# Questions and answers on a nanobody against an HTH marR-type domain-containing protein

The target is an HTH marR-type domain-containing protein from Phascolarctobacterium.

Target sequence: MTHKLPIDAIKTLLIACHEAKRVVELQPPLPEGLTPGNLKVLDYIEYLERTAQPPKVSDIADLLQVTRPGITRLVGELQAINVIEKFSDEQDKRIVRLRMTDAGRKIHAYYIEQYHGWLATQLTDISEADINTTAATIAKLYQTMSTHKPALQGHAPTIRKRKEKNND

Starting nanobody, numbered sequentially along the chain: EVQLVESGGGLVQPGGSLRLSCAASGFTISGYRMAWFRQAPGKEREFVAESLSGGSPNYGASVVGRFTMSRDDSKNTVYLQMNSLRAEDTAVYYCAARPAFLINGPFAYWGQGTLVTVSS

Backbone model:
């Protein structure tokens, strides 16, 4: 039996996705040189240091599904503010790996650990199940929209920009 | 309903090999970071391997060079090839999944585990 969601439910879902972008913009202001994008890379470096081993740039690019030039730029930004450093792998000196500096650990502690810890104390009405369902729903939505082309009927309507009035 | 079902565990001698499988249902693994974890009796759960579709797997330091993770998105299945097994590899091995955008977030789905025993 094929399940079909009401159009209003689709509208709700898409509006919620748009509002989620605004929620991200409520995070604390970042200092010059730090952006949400490169902070995410720093957080991933911390994760791999803790769970596996310090990553190569290619490991980050592969896991984030972004281009090598894009990750190289973000890594360069973090190097420029001295939050990460490169070093040679002990067993294969041709391999260059990334690790956090002491300054990087302080940045991670303040903007990730402390902020997430504070937020966790504030979200008493949100369960882990709610969070897992939300993440899974977004993943399903993204997979569907990124792999299927809309089957829309007819030609797209023509849109004409209004002529601007003369301003004083 | 989402399920992850591991199989292929068993008893093996030191130096031997095993191949674990994890069959997923209720979602398509191509949009997910798939991972293997293990937990020995009395120990904390340990990261073993993680893979995103189209990328090279990352491995925990204790298994690098001996274990190889692979995935077959067309069969909705991931694998863990374990070579040069040691007594310390004895554990329950778990398959886990999280959406691809959760780089270092919690895993949403977990399997029941499959027991691997390395003993002479």
């Amino acid at each position: 039996m094929t399940h079909k969601l009401p159009i209003d439910a689709i509208k709700t879902l898409l509006i919620a996705c748009h509002e989620a972008k605004r929620v991200v913009e409520l995070q604390p202001p970042l200092p010059e040189g730090l952006t949400p994008g490169n902070l995410k890379v720093l957080d991933y470096i911390e994760y791999l240091e803790r769970t596996a081993q310090p990553p190569k740039v290619s490991d980050i690019a592969d896991l984030l599904q972004v281009t090598r030039p894009g990750i190289t730029r973000l890594v360069g930004e973090l190097q420029a503010i001295n939050v990460i450093e490169k070093f040679s792998d002990e067993q294969d000196k041709r391999i260059v790996r990334l690790r956090m500096t002491d300054a990087g650990r302080k940045i991670h502690a303040y903007y990730i650990e402390q902020y997430h810890g504070w937020l966790a104390t504030q979200l008493t009405d949100i369960s882990e199940a709610d969070i897992n369902t939300t993440a899974a729903t977004i993943a399903k939505l993204y997979q569907t929209m990124s792999t299927h082309k809309p089957a829309l009927q007819g030609h797209a309507p023509t849109i004409r920009k209004r002529k601007e009035k003369n301003n004083d | 309903e989402v399920q992850l079902v591991e199989s292929g565990g068993g008893l093996v001698q030191p130096g031997g090999s095993l191949r674990l499988s994890c069959a997923a249902s209720g979602f398509t693994i191509s949009g997910y970071r798939m991972a293997w974890f293990r937990q020995a009796p009395g120990k904390e759960r340990e990261f073993v391997a993680e893979s995103l579709s189209g990328g090279s797997p990352n491995y925990g330091a204790s298994v690098v060079g001996r274990f190889t993770m692979s995935r077959d998105d067309s069969k909705n299945t991931v694998y863990l090839q374990m070579n040069s097994l040691r007594a310390e590899d004895t554990a329950v091995y778990y398959c886990a999944a999280r959406p691809a955008f959760l780089i270092n977030g919690p895993f949403a789905y977990w399997g029941q585990g499959t027991l691997v025993t390395v003993s002479s």

Every structure here, and every effect on binding, comes from a prediction model and not from a laboratory measurement.

## 1. S56→A

What happens when S56, in CDR2 of the binder, loses its hydroxyl group through the swap S56→A?

Result: the mutant is a poorer predicted binder, and the working design keeps S56. Before the swap, S56 only grazes the target's D62. Afterwards the model settles on no reliable pose, so the new contacts of A56 can't be read. Alanine can't form the side-chain hydrogen bonds that serine can, which may matter beside an acidic residue, but so faint a contact doesn't fully explain the drop.

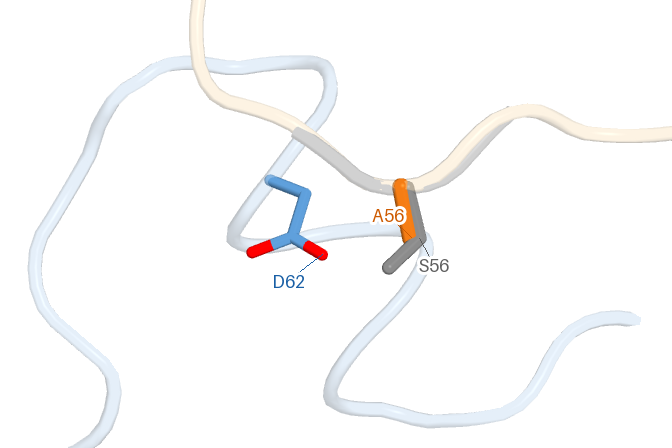
Close-up of S56→A laid onto the earlier design's pose, with the old side chain in gray, the new one in orange and the target's D62 in blue. Each close-up shows one of several predicted models, with close polar atoms joined by dashes; some don't hold up in repeat predictions, and the text doesn't count them.

## 2. R98→Y

Can an aromatic residue stand in for arginine at the start of CDR3, in the swap R98→Y?

Result: predicted affinity falls, so R98 stays. In the working design, R98 hydrogen-bonds to the target's Y47. The mutant gives no trustworthy placement, which leaves the fate of that bond unknown. A likely reason is that tyrosine lacks arginine's positive charge and its several hydrogen-bonding groups.

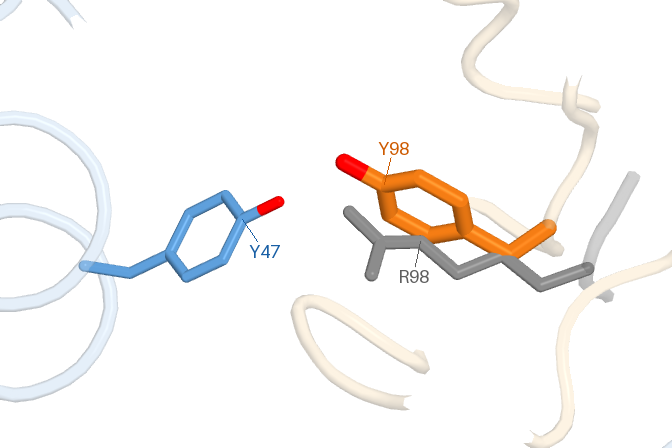
Close-up of R98→Y with the target's Y47.

## 3. P99→M

Next along CDR3 is a proline. What does a longer, more flexible side chain do there, in the swap P99→M?

Result: the swap is predicted to destabilize the complex, and P99 is retained. The proline rests against two small target residues, A135 and A139. With methionine, the predicted pose is too uncertain to show what replaces that contact. Both side chains are largely nonpolar, so the difference may lie in shape: proline is compact and rigid, methionine long and flexible.

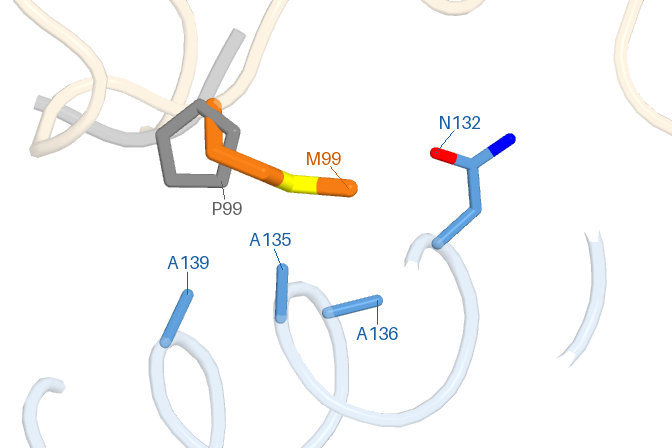
Close-up of P99→M with the target's N132, A135, A136 and A139.

## 4. Y59→I

Y59 sits at the end of CDR2. How does the binder fare when its aromatic ring gives way to a branched aliphatic chain, in the swap Y59→I?

Result: predicted affinity rises, and I59 is carried forward in the working design. The contacts don't explain why. Both Y59 and I59 make only marginal contact with the target's A52. Elsewhere the prediction even loses two interactions: the hydrogen bond from the binder's S30 to the target's Q143, and the packing of the binder's R33 against the target's L63. The gain is best treated as an observation without a visible cause.

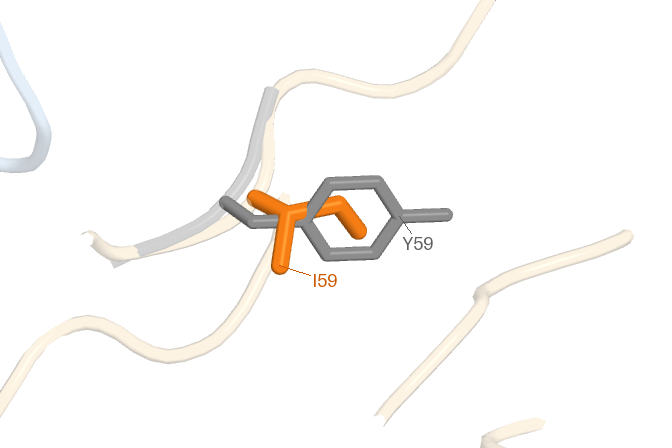
Close-up of Y59→I, where no target residue is close enough to be drawn.

## 5. N104→Y

What if the small polar side chain of N104, in CDR3, becomes a large aromatic one through N104→Y?

Result: this mutant is a poorer predicted binder than the working design, which keeps N104. The asparagine is busy: its side chain hydrogen-bonds to both the backbone and the side chain of the target's D43, and it packs against the target's Y44 and Y47. No dependable pose emerges for Y104. Tyrosine is much bulkier and has no amide, so it probably can't fill the same role in the same space.

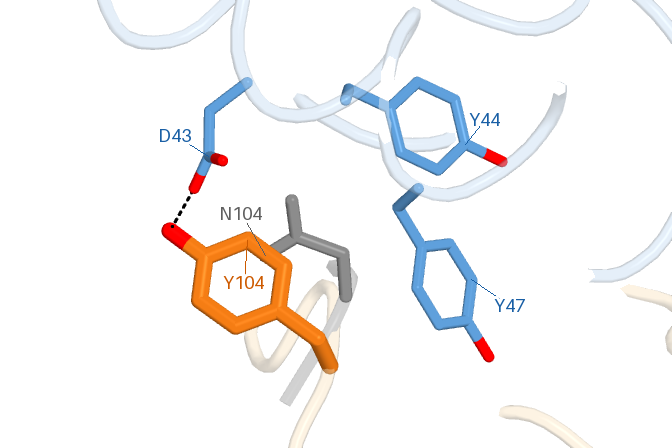
Close-up of N104→Y with the target's D43, Y44 and Y47.

## 6. F101→M

Is any sizeable nonpolar side chain enough in the middle of CDR3? The swap F101→M puts that to the test.

Result: predicted affinity falls sharply, and F101 remains. The phenylalanine lies against the target's A135, I138 and A139, a nonpolar patch. The methionine mutant has no confidently predicted arrangement, so its contacts are unknown. Since methionine is also nonpolar, the loss suggests that the broad, rigid aromatic ring matters here, and not greasiness alone.

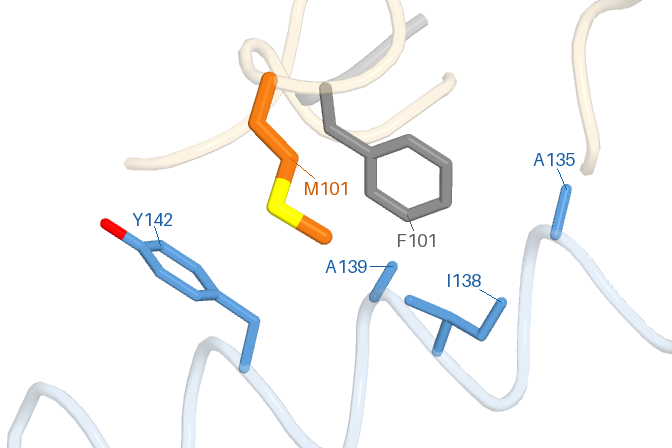
Close-up of F101→M with the target's A135, I138, A139 and Y142.

## 7. N104→G

Back at N104, what happens when the side chain is removed altogether, in N104→G?

Result: the swap is predicted to destabilize the complex, so asparagine holds its place. The hydrogen bonds to the target's D43 disappear, as does the packing on Y44, and only a slight touch on Y47 is left. Glycine has no side chain with which to make these contacts, which plausibly accounts for the loss.

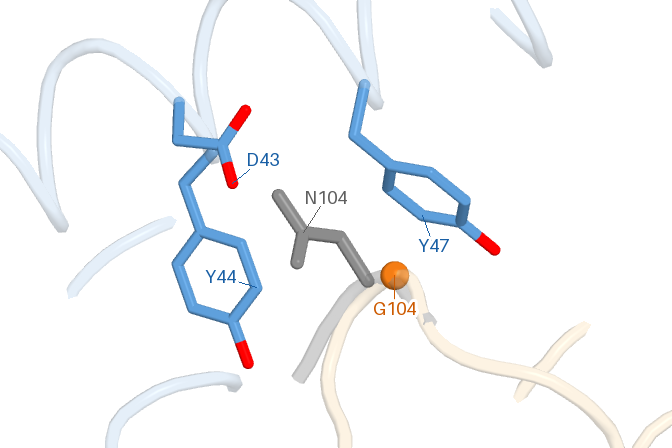
Close-up of N104→G with the target's D43, Y44 and Y47.

## 8. G54→D

Can CDR2 take an added negative charge, in the swap G54→D?

Result: the mutant is a far poorer predicted binder, and G54 is kept. The glycine has no lasting contact with the target, so no direct interaction is being given up. The pose with D54 is unresolved. One possible reason is charge: the target's acidic D62 lies near this loop, and two negative groups repel each other.

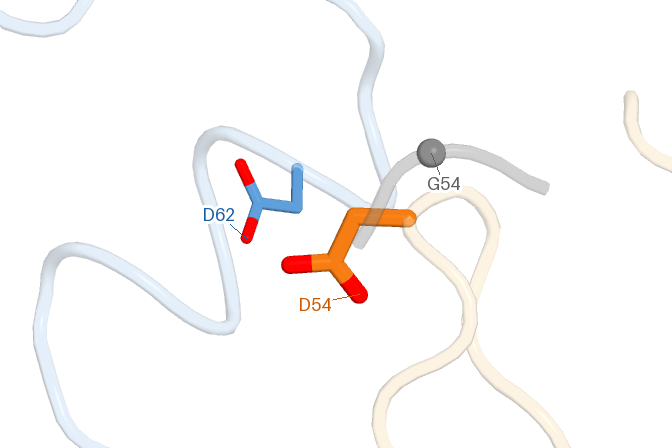
Close-up of G54→D with the target's D62.

## 9. L52→I

Does the branching of an aliphatic side chain matter in CDR2? The swap L52→I keeps the atoms and rearranges them.

Result: the mutant is a better predicted binder, and I52 joins I59 in the working design. Yet the listed contact is unchanged, since both leucine and isoleucine pack against the target's Q65. The two side chains are equally nonpolar and differ only in shape, so a subtle difference in fit is possible, though the contacts don't show one.

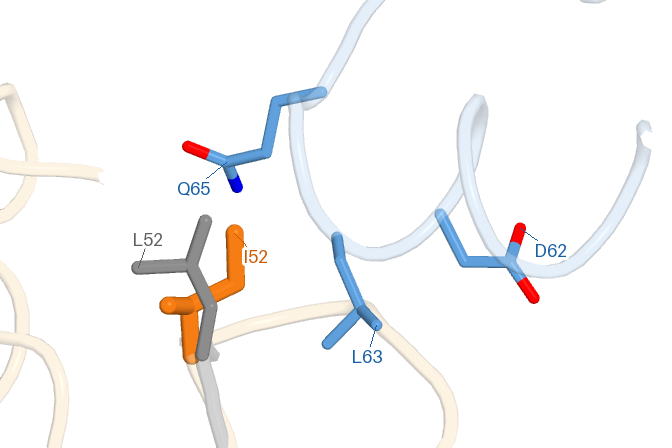
Close-up of L52→I with the target's D62, L63 and Q65.

## 10. N104→Q

N104 again: can glutamine, with the same amide on a longer chain, replace asparagine in N104→Q?

Result: predicted affinity falls, and the working design still carries N104. The hydrogen bond to the target's D43 survives the swap, but the packing against the target's Y47 is lost. The amide alone therefore seems not to be enough, and the extra length probably places the side chain less well.

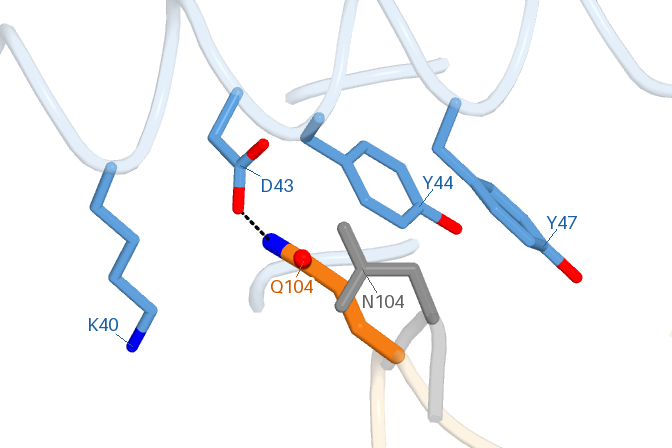
Close-up of N104→Q with the target's K40, D43, Y44 and Y47.

## 11. R33→M

In CDR1, what follows when a charged side chain is exchanged for a nonpolar one of similar length, in R33→M?

Result: the swap is predicted to destabilize the complex strongly, so R33 stays. Its side chain hydrogen-bonds to the backbone of the target's L63, whereas M33 merely packs against that leucine. Other interactions go too: the hydrogen bond from the backbone of the binder's S53 to the target's Q65, the packing of the binder's N58 on L63, and the hydrogen bond from the binder's R98 to the target's Y47. Methionine can't supply arginine's charged, hydrogen-bonding group, which likely underlies at least part of the drop.

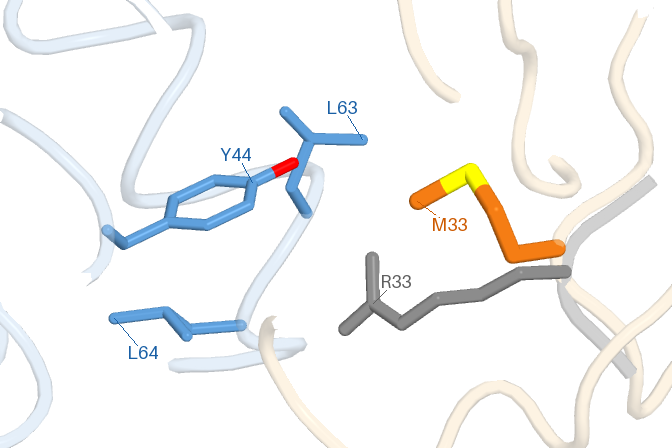
Close-up of R33→M with the target's Y44, L63 and L64.

## 12. N58→R

Does a longer, positively charged side chain in CDR2 help by reaching more of the target, in N58→R?

Result: it doesn't, as this is a far poorer predicted binder, and N58 is retained. The count of contacts would mislead here. N58 packs on the target's L63, while R58 hydrogen-bonds to the target's Y47 and T51 and packs on Y47 and L48. The binder's I103 and N104 also gain packing, on the target's L63 and Y44 respectively. Against that, S53 loses its backbone hydrogen bond to Q65, and I103 its packing on K40. A bulky charged group may disturb the surrounding fit, but the contacts don't settle the matter.

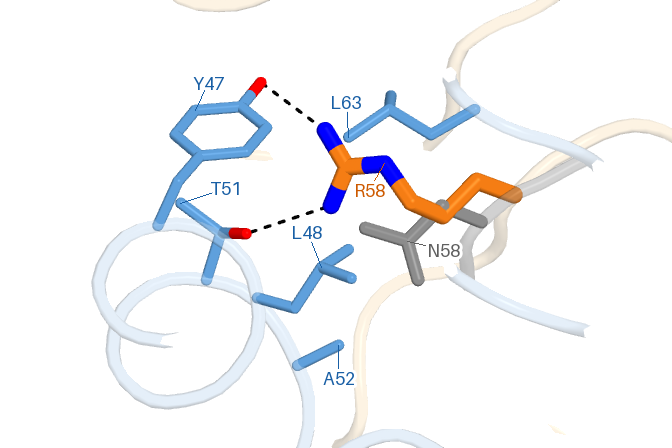
Close-up of N58→R with the target's Y47, L48, T51, A52 and L63.

## 13. I103→N

Must I103, in CDR3, be nonpolar? The swap I103→N makes it polar.

Result: predicted affinity is essentially unchanged, and the working design keeps I103. The isoleucine packs against the target's K40, Y44 and L64. Asparagine still packs on Y44 and L64 but not on K40. The surroundings are mixed, with charged, aromatic and aliphatic neighbours, which may be why a polar side chain is tolerated.

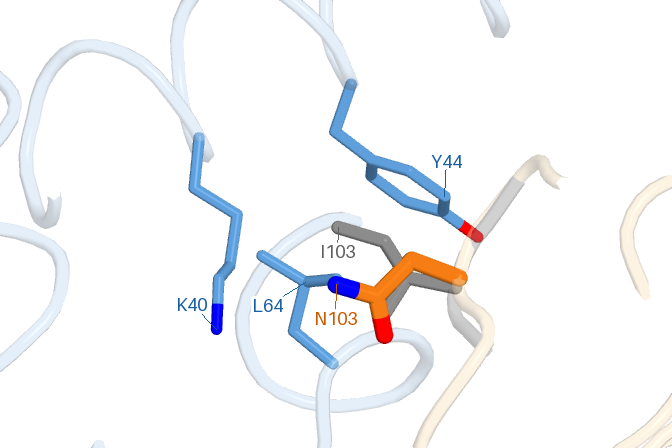
Close-up of I103→N with the target's K40, Y44 and L64.

## 14. N104→G

The working design now has I52 as well as I59. How does N104→G behave in this new setting?

Result: predicted affinity falls steeply, and N104 remains. Once more glycine gives up the hydrogen bond to the target's D43 and keeps only a slight touch on Y47. The binder's S30 gains a hydrogen bond to the target's Q143, but S53 loses its backbone hydrogen bond to Q65 and N58 its packing on L63. The missing side chain is again the simplest explanation.

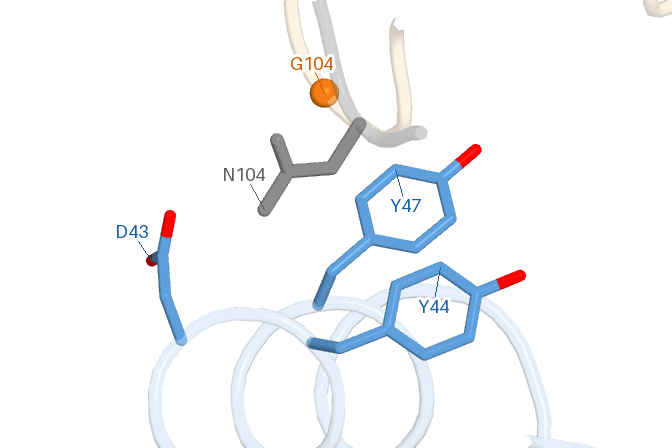
Close-up of N104→G in the later working design, with the target's D43, Y44 and Y47.

## 15. I103→Y

What does an aromatic ring with a hydroxyl group do at position 103, in I103→Y?

Result: the swap is predicted to stabilize the complex, and Y103 enters the working design. Tyrosine keeps the packing on the target's K40, Y44 and L64, and adds both packing and a hydrogen bond to D43. It offers a large surface and a polar group together, which probably explains why it gains where the smaller asparagine only breaks even.

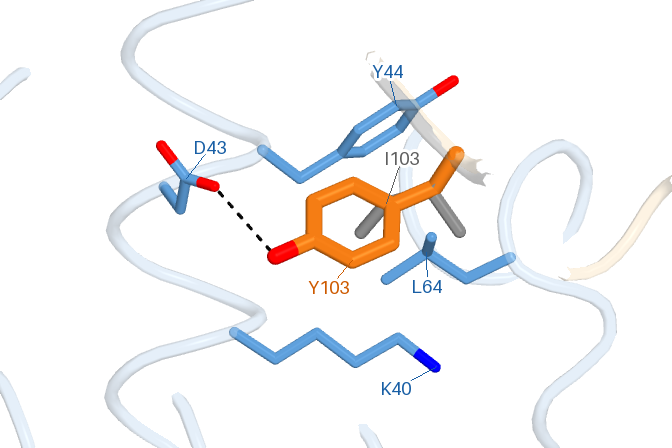
Close-up of I103→Y with the target's K40, D43, Y44 and L64.

## 16. I52→R

Would a long, positively charged side chain improve on isoleucine in CDR2, in I52→R?

Result: the mutant is a poorer predicted binder, and I52 stays. Arginine still packs on the target's Q65 and adds L63, so contact is gained while predicted affinity falls. R52 shows no hydrogen bond or charged partner among its contacts, so its charge may be poorly compensated.

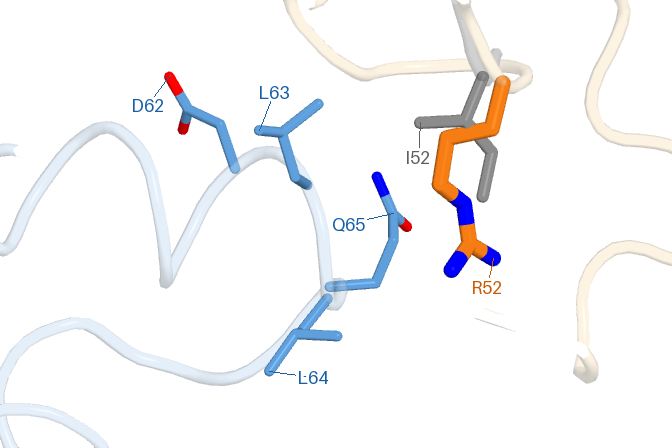
Close-up of I52→R with the target's D62, L63, L64 and Q65.

## The final design

The best design carries Y59→I/L52→I/I103→Y, and is a far better predicted binder than the starting nanobody.

Final sequence: EVQLVESGGGLVQPGGSLRLSCAASGFTISGYRMAWFRQAPGKEREFVAESISGGSPNIGASVVGRFTMSRDDSKNTVYLQMNSLRAEDTAVYYCAARPAFLYNGPFAYWGQGTLVTVSS

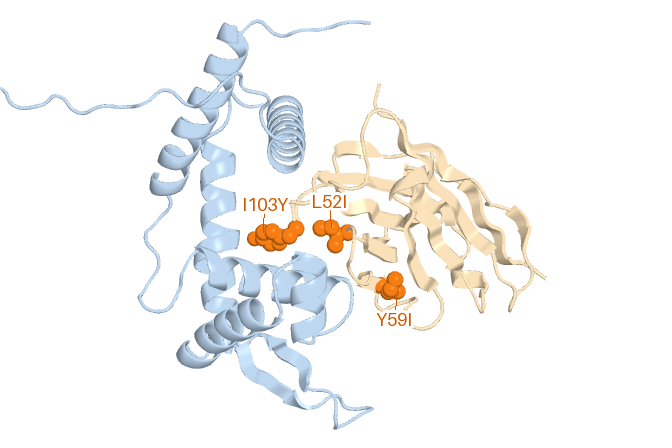
The whole final complex, with the target in pale blue, the binder in pale orange and the side chains that differ from the start as orange spheres.

## What does this target want from a binder?

The predictions favor a CDR3 that combines nonpolar and polar contacts. F101 should stay aromatic against the target's A135, I138 and A139, and the compact P99 beside it is preferred to methionine. At 104, asparagine outperforms tyrosine, glycine and glutamine, which points to a short amide that both bonds to D43 and packs on Y47. Position 103 is more forgiving: asparagine matches isoleucine, but tyrosine does better by also reaching D43. R98 is favored over tyrosine.

In CDR1, R33 is worth keeping for its hydrogen bond to the backbone of L63. In CDR2, position 52 favors a nonpolar side chain, isoleucine above leucine, and the modest N58 is preferred to arginine. Isoleucine at 59 helps for reasons the contacts don't reveal.

The predictions advise against a negative charge at 54, arginine at 52 or 58, and the loss of the hydroxyl at 56. They also warn against counting contacts, since both arginine swaps gain some and still fall. The backbone hydrogen bond from S53 to Q65 disappears in three of the sharply weakened mutants, though whether that is cause or symptom remains open. Most positions were tested with only one or two replacements, so these are leanings, not rules.